User: A tryptophan stands out at this site, with leucines close by, a strand-built greasy patch further along, and a few aspartates and an arginine among them. The target is an Mrr domain-containing protein from Actinomycetes, annotated as a type IV restriction endonuclease, and the binder is a small helical protein. Here are the starting sequences.

Target: MWAARYASAAWDLPLGDVGPDVVNDRASRAQHEIDVMALGAGGRRGDVHAPIAMLGEAKSTNDLRTTSVLARLERIRAVLLARGLDAGSALLVLFSRAGFTADLVTAAAERDEVRLVDLDVLYDAAR
Starting binder: MSFEKVKKTLKEILKGNSKDPEEVQNFLLKLLANPEIIEKIMNNPEFKKMPEKIRKFFKQLKK

The predicted pose of the binder on its target:
């Protein structure tokens, strides 16, 4: 029950269903696994009108994040939009303990919807 | 969300009590979705008493 422990500490936060998903990209004949798809407050899975609030890469946070991860999230958002889902305002969230490349930091600084979250600040005093 | 609940959650994270980074990330996603709550937390007088690393982390979230 991964979300339940921290959800009980933060359960007043408005956000709809959150969890992993698989997005089929028929144009490229590929499946895209996404670690985090979060719906807006009150949103439930299966509701095509529910806003998609966030798309995120959350696993393997010990890896250095590059623009390739951002490009993958953008591709997933594009597939969701092509299917008529409300993904146009989704935040693209990347977590890392190992950091982000300079070009990714630059790209994120130019775009308000791209959020880079440095977890090292929470876990390691040596910064 | 109350300041005390956030403070408790962050203390548990700092102790290393969670070995599952997805639980930590889920909490942070909820904060990112609610910038008004981040603002209320940072404006709370008790915020200045939090460890410097936590204060810097919240500044990062405001963008």
């Amino acid at each position: 029950m991964w979300a339940a422990r921290y959800a009980s500490a933060a359960w007043d936060l408005p956000l709809g269903d959150v969890g992993p998903d698989v997005v089929n990209d028929r144009a490229s004949r590929a499946q895209h696994e996404i670690d985090v798809m979060a719906l807006g407050a009150g949103g439930r899975r299966g509701d095509v009108h529910a806003p998609i609030a966030m798309l995120g890469e959350a696993k393997s946070t010990n890896d250095l994040r590059t623009t390739s991860v951002l490009a993958r999230l953008e591709r997933i958002r594009a597939v969701l939009l092509a299917r008529g889902l409300d993904a146009g305002s989704a935040l693209l969230v990347l977590f890392s303990r190992a950091g982000f490349t300079a070009d990714l930091v630059t790209a994120a600084a130019e775009r308000d919807e791209v959020r880079l979250v440095d977890l090292d600040v929470l876990y390691d005093a040596a910064r | 969300m109350s300041f005390e609940k956030v403070k408790k959650t962050l203390k548990e994270i700092l102790k290393g009590n969670s070995k599952d980074p997805e639980e930590v990330q889920n909490f942070l996603l909820k904060l990112l979705a609610n910038p008004e709550i981040i603002e209320k937390i940072m404006n709370n007088p008790e915020f200045k008493k939090m460890p410097e690393k936590i204060r810097k982390f919240f500044k990062q979230l405001k963008k």

What kind of evidence do we have?

Reply: Only computed evidence: the structures and the rankings both come from a model judging its own predicted interfaces, and nothing here is measured. Whether any of these designs really binds is unknown. Each step is compared with the current lead, which changes only when a variant ranks better.

User: Then take L28F/L31N first, two substitutions on the binder's second helix. How does the pair fare?

Reply: It ranks worse, so the start remains the current lead. In the lead, the binder's Leu28 packs against the target's Phe95, while Leu31 makes only slight contact with the target's Leu13. The model gives neither new side chain a reliable position. Asparagine is polar and probably suits a leucine neighbor poorly, but the pair can't tell us which substitution matters more.

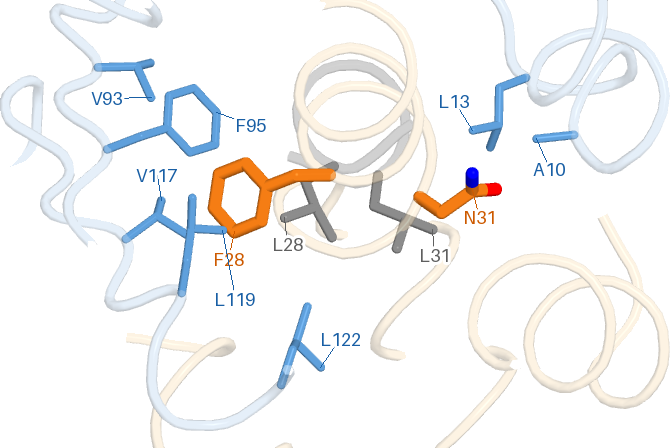
L28F/L31N laid onto the earlier pose, with the old side chains gray, the new ones orange and target residues including Leu13 and Phe95 blue. Here and below, any dashes link polar atoms that lie close in one sampled model; the text follows the consensus of the predictions, so the two can differ.

User: Next is E23L/N34W, one substitution on helix 2 and one in the loop after it. Does either end gain anything?

Reply: Together they are predicted to be neutral, and the lead is unchanged. The binder's Glu23 only grazes the target's Tyr6, and Asn34 rests on the target's Leu13 and Pro14. Neither replacement is placed with confidence, so the contacts don't explain why the ranking holds steady.

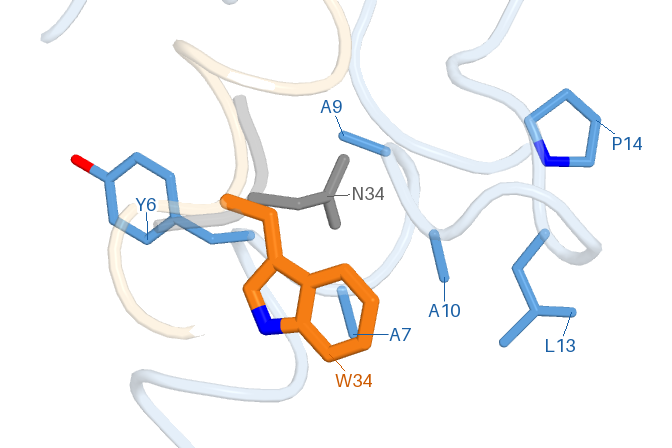
N34W, with the target's Leu13 and Pro14 among the residues drawn.

User: What about Q25I alone, in the middle of helix 2?

Reply: That is also predicted to be neutral, and it isn't carried forward. The binder's Gln25 side chain hydrogen-bonds to the backbone of the target's Ala58 and packs on Ala58 and Phe95. Isoleucine keeps both packing contacts but can't make the hydrogen bond. A greasy side chain against greasy neighbors may roughly offset that loss.

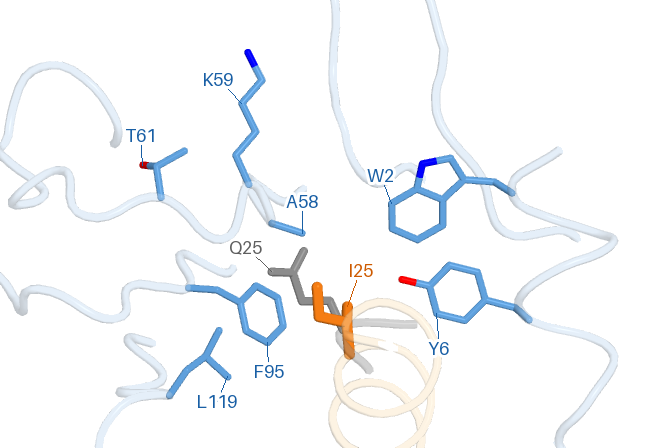
Q25I, beside the target's Ala58 and Phe95.

User: A33K puts a long, charged side chain near the end of helix 2. Better or worse?

Reply: Worse, and the lead stays put. The binder's Ala33 lightly touches the target's Pro14, Leu15 and Met54. Lysine is much larger and carries a charge, which probably fits these mostly nonpolar neighbors badly. The model finds no dependable position for it.

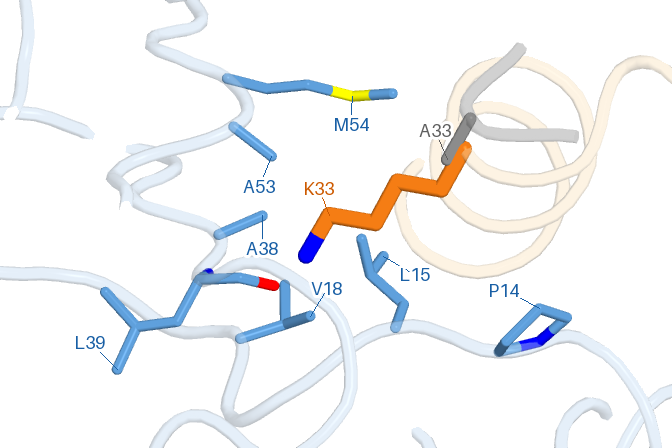
A33K laid onto the earlier pose, near the target's Pro14, Leu15 and Met54.

User: Now a triple, M1E/I13F/L32F, touching the first residue, helix 1 and helix 2. What happens?

Reply: The triple is predicted to be deleterious, leaving the start in the lead. In that design, the binder's Met1 packs on the target's Leu13, Ile13 on Leu122 and Leu32 on Val93. All three replacements are poorly resolved. A charged glutamate is an unlikely partner for Leu13, though the two added phenylalanines could matter just as much.

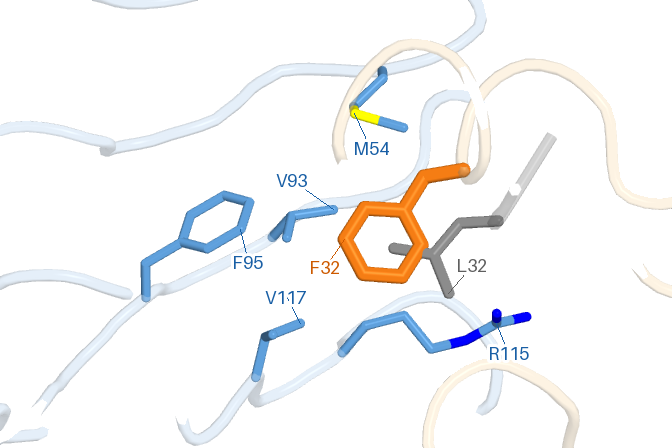
L32F, with the target's Met54, Val93 and Arg115 among the residues drawn.

User: F57M swaps an aromatic ring for a slimmer chain on the last helix. Is that a loss?

Reply: No, it ranks better and becomes the current lead. The binder's Phe57 packs on the target's Val117, Val121 and Leu122, while Met57 keeps only Leu122. The gains lie elsewhere: the binder's Leu32 now reaches the target's Met54 and Arg115, and the backbone of Leu61 hydrogen-bonds to Arg115. Perhaps the slimmer methionine lets the surrounding interface settle more closely.

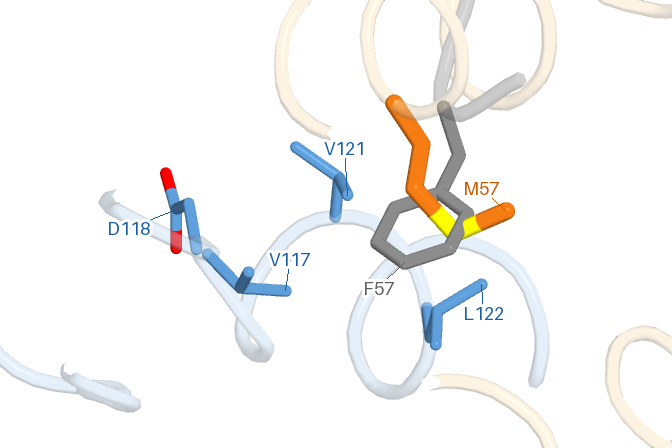
F57M, facing the target's Val117, Val121 and Leu122.

User: On that new lead, Q60F replaces a polar side chain on the same helix. How does it do?

Reply: It ranks far worse, and Met57 stays in the lead without it. The binder's Gln60 side chain hydrogen-bonds to the backbone of the target's Asp118. Phenylalanine can't replace that bond, which is the likeliest reason for the drop, and its own position is uncertain.

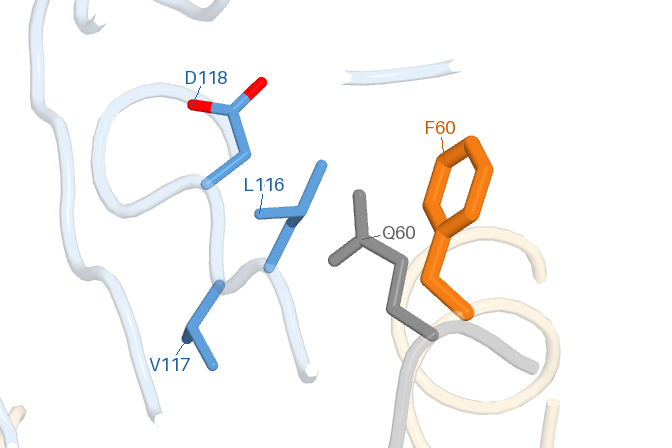
Q60F, next to the target's Val117 and Asp118.

User: K5L/L31M/K53T removes two lysines, on the first and last helices, and changes a leucine on helix 2. What is the verdict?

Reply: Deleterious, by prediction, so the lead holds. The binder's Lys5 forms a salt bridge with the target's Asp12, and Lys53 forms another with Asp124. Leu5 and Thr53 still pack nearby, but neither can form a salt bridge. Met31 also touches the target's Leu13 more lightly than Leu31 does. Losing two charge pairs is a plausible cause, though the three effects can't be separated.

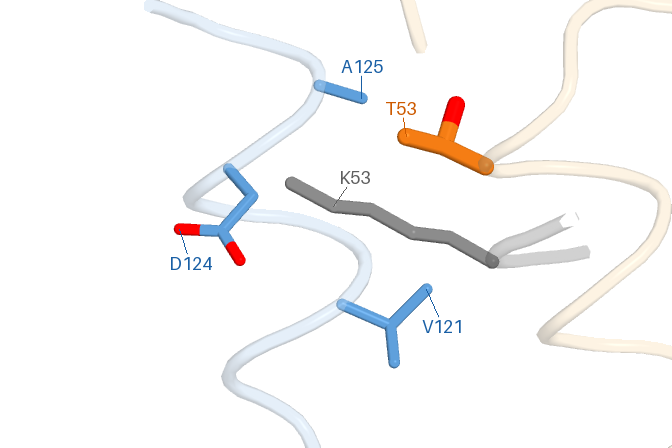
K53T, near the target's Val121, Asp124 and Ala125.

User: N26F/L29V/L32F reshapes three positions along helix 2. Does the helix tolerate it?

Reply: Not in the model: the triple ranks far worse, and nothing is carried forward. In the lead, the binder's Leu29 sits among the target's Val36, Met54 and Phe95, and Leu32 meets Met54, Val93 and Arg115. Asn26 makes only faint contacts. With larger side chains at two positions and a smaller one at the third, the old packing probably can't be kept. None of the three is confidently placed, and no single one can be blamed.

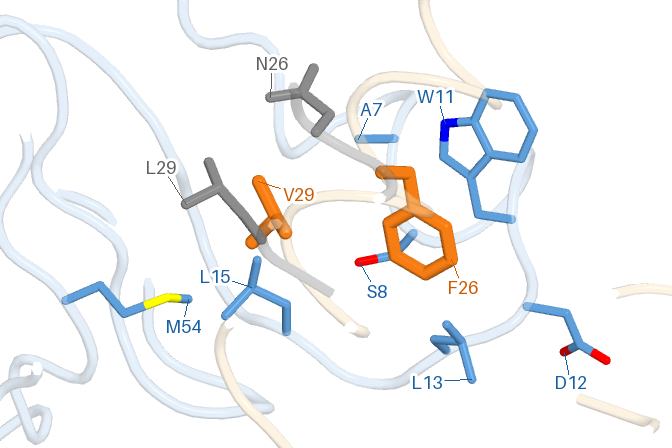
N26F and L29V laid onto the earlier pose, with the target's Ala7, Trp11 and Met54 among the residues drawn.

User: F27K brings us to the tryptophan. Can a lysine stand in for phenylalanine there?

Reply: The prediction says no: it ranks worse, and Phe27 stays in the lead. The binder's Phe27 packs on the target's Trp11, while Lys27 has no steady partner. The whole pose shifts, and the binder's Leu32 loses the target's Met54 and Val93. Lysine has no aromatic ring to lay against the tryptophan, which probably accounts for part of the drop.

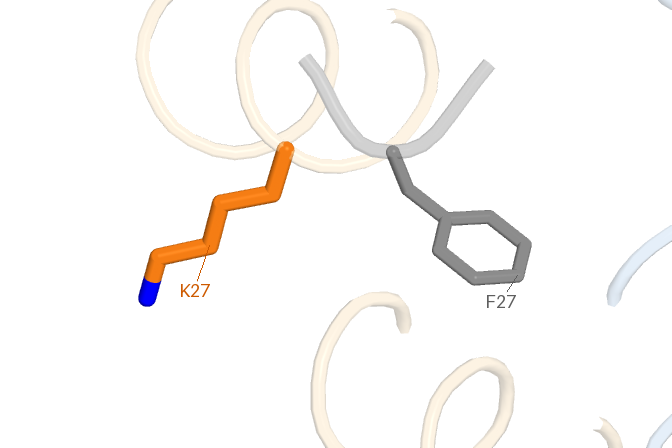
F27K, with the old binder laid onto the new pose and no target residue close enough to be drawn.

User: F27Y/N34L/K62W keeps a ring at 27 but also changes the loop and the last helix. Is that gentler?

Reply: It isn't; the triple is predicted to be strongly deleterious, and the lead is unchanged. The binder's Phe27 packs on the target's Trp11, Asn34 hydrogen-bonds through its side chain to the backbone of Pro14, and Lys62 barely meets Arg115. Leucine can't supply the Asn34 bond, a likely cost. With all three new side chains poorly resolved, tyrosine at 27 can't be judged on its own.

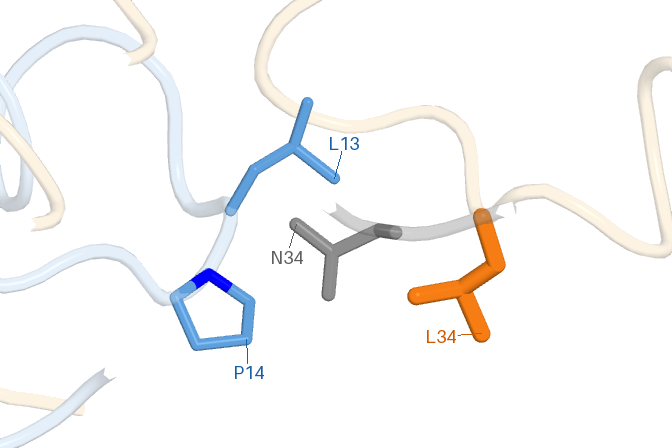
N34L laid onto the earlier pose, beside the target's Leu13 and Pro14.

User: P21E/K30G works at both ends of helix 2, adding a charge at one and stripping a side chain at the other. Which way does it go?

Reply: This pair ranks better and becomes the current lead. The binder's Pro21 hardly touches the target's Tyr123, whereas Glu21 hydrogen-bonds to Ser60 and packs on Leu119. Gly30 gives up Lys30's hydrogen bonds to the backbone of the target's Ala7 and Ser8, and most of its packing. The new polar contact at Ser60 may outweigh that loss, but the pair doesn't isolate it.

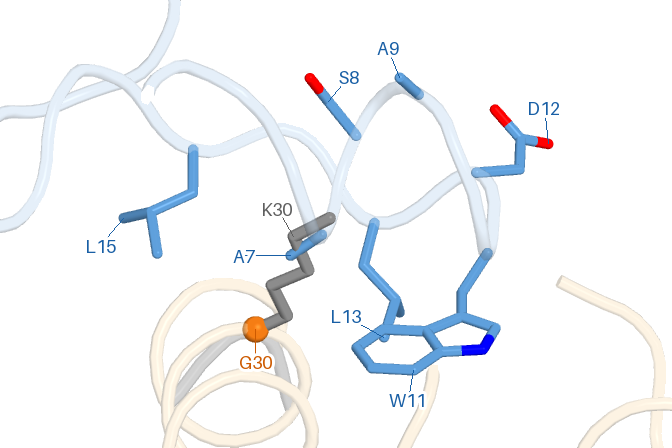
K30G, near the target's Ala7, Ser8, Leu13 and Leu15.

User: E21W/L32W/K53R puts in two tryptophans and trades one positive charge for another. How does it compare?

Reply: It ranks far worse, so Glu21 and Gly30 stay in the lead. Glu21's hydrogen bond to the target's Ser60 is at stake, as is Leu32's packing on Met54, Val93 and Arg115. Lys53 also hydrogen-bonds to the backbone of Asp124. Tryptophan is far bulkier than leucine and may not fit at 32, but none of the replacements is placed reliably and their effects can't be split.

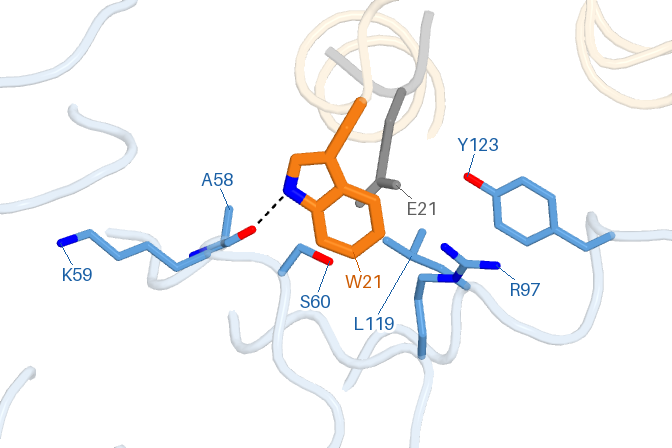
E21W, with the target's Ser60, Leu119 and Tyr123 among the residues drawn.

User: L31V trims just a little from one helix 2 side chain. Surely a small matter?

Reply: The predicted effect is large: it ranks far worse, and the lead keeps Leu31. The binder's Leu31 packs on the target's Leu13, and Val31 has no steady contact at all. Valine is shorter, so it probably falls short of that neighbor. The binder's Phe27 also loses Leu13, and Leu32 loses Met54.

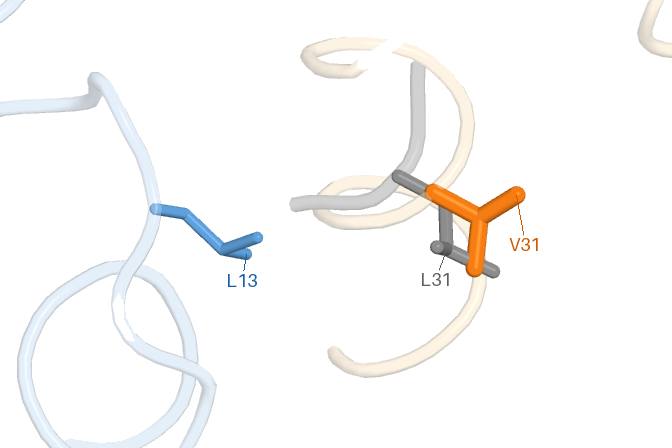
L31V, opposite the target's Leu13.

User: E21I/G30R revisits the two positions of the previous gain. Does it add to it?

Reply: It is predicted to be neutral, so it isn't adopted. Ile21 still packs on the target's Leu119 but loses the hydrogen bond to Ser60. Arg30 hydrogen-bonds to Ser8 and to the backbone of Leu13 and Leu15, and packs on all three. Polar contacts lost at one end and gained at the other may balance out.

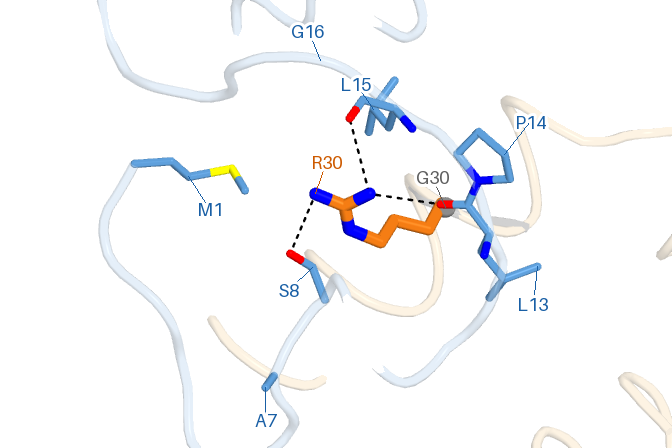
G30R, near the target's Ser8, Leu13 and Leu15.

User: And N26S, a smaller polar side chain on helix 2?

Reply: Neutral again, with the lead unchanged. The binder's Asn26 brushes the target's Ala3, Ala7, Trp11 and Val18; Ser26 packs on Trp11 alone. Both side chains are small and polar, which may be why the ranking hardly moves. Glu21 also picks up a hydrogen bond to the target's Tyr123.

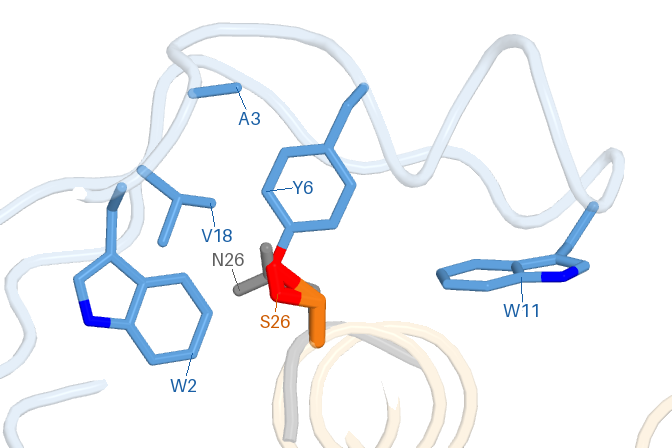
N26S, with the target's Ala3, Tyr6, Trp11 and Val18 among the residues drawn.

User: K7M/V24I/Q25I brings back isoleucine at 25, with a neighbor enlarged and a helix 1 lysine replaced. What does the model say?

Reply: The triple is predicted to be beneficial and takes the lead. Ile24 packs on the target's Tyr123, which Val24 barely reached. Ile25 loses Gln25's hydrogen bond to the backbone of Ala58 but packs on Ala58, Phe95 and Leu119. Residue 7 has no steady target contact before or after. More greasy surface at 24 and 25 may help, yet Q25I alone was neutral on the starting design, so the credit stays shared.

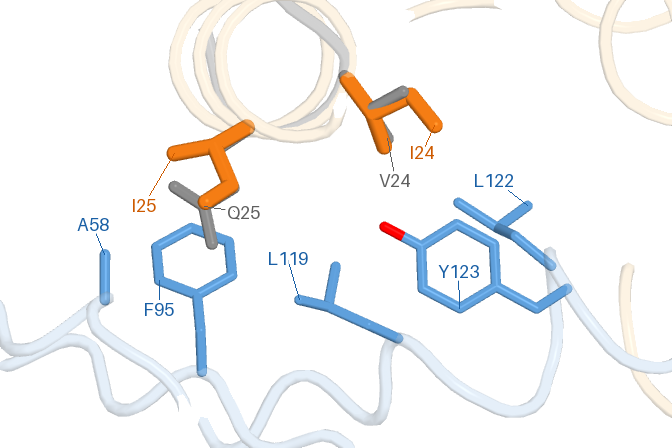
V24I and Q25I, facing the target's Ala58, Phe95, Leu119 and Tyr123.

User: So where does the design end up?

Reply: That last variant is the overall best and ranks far better than the start. It carries K7M, P21E, V24I, Q25I, K30G and F57M.

Final binder: MSFEKVMKTLKEILKGNSKDEEEIINFLLGLLANPEIIEKIMNNPEFKKMPEKIRKMFKQLKK

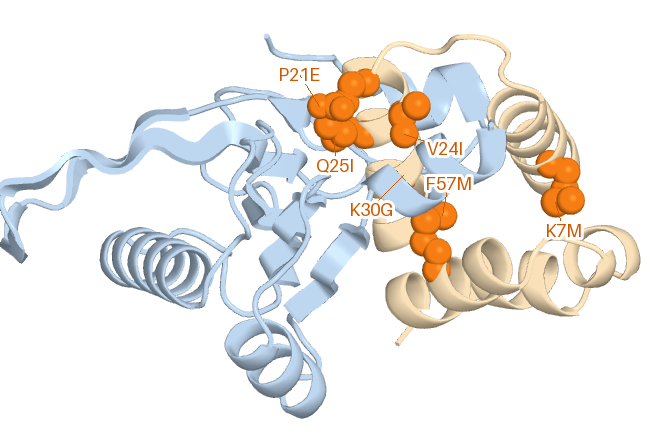
The whole final complex, with the target pale blue, the binder pale orange and the side chains that differ from the start shown as orange spheres.

User: What does this target want from a binder, then?

Reply: The predictions favor a greasy helix 2 with well-fitted side chains. Leucine at 31, against the target's Leu13, has the clearest support, since even valine ranks far worse. Phenylalanine at 27 suits Trp11 better than lysine does; tyrosine remains unresolved. Leucines at 28, 29 and 32 cover Phe95, Met54 and Val93, and every bundle that altered them ranks worse, though none isolates a position. Isoleucines at 24 and 25 appear in the best design, with their separate value unproven.

Around that core, polar groups need specific partners. Glutamine at 60 is strongly favored over phenylalanine for its bond to the backbone of Asp118. Lysines at 5 and 53 pair with Asp12 and Asp124, and the one variant that removes both ranks worse, alongside another change. Glutamate at 21 can reach Ser60, but its share of the gain is uncertain. Methionine at 57 is favored over phenylalanine.

Positions 26 and 30 look more forgiving: serine at 26 is neutral, as is arginine at 30 when paired with isoleucine at 21. What the predictions advise against is a lysine at 33, trimming Leu31, or giving up the bond at Gln60. They also give no support to bulky aromatics at 32, though those were only tried in combination.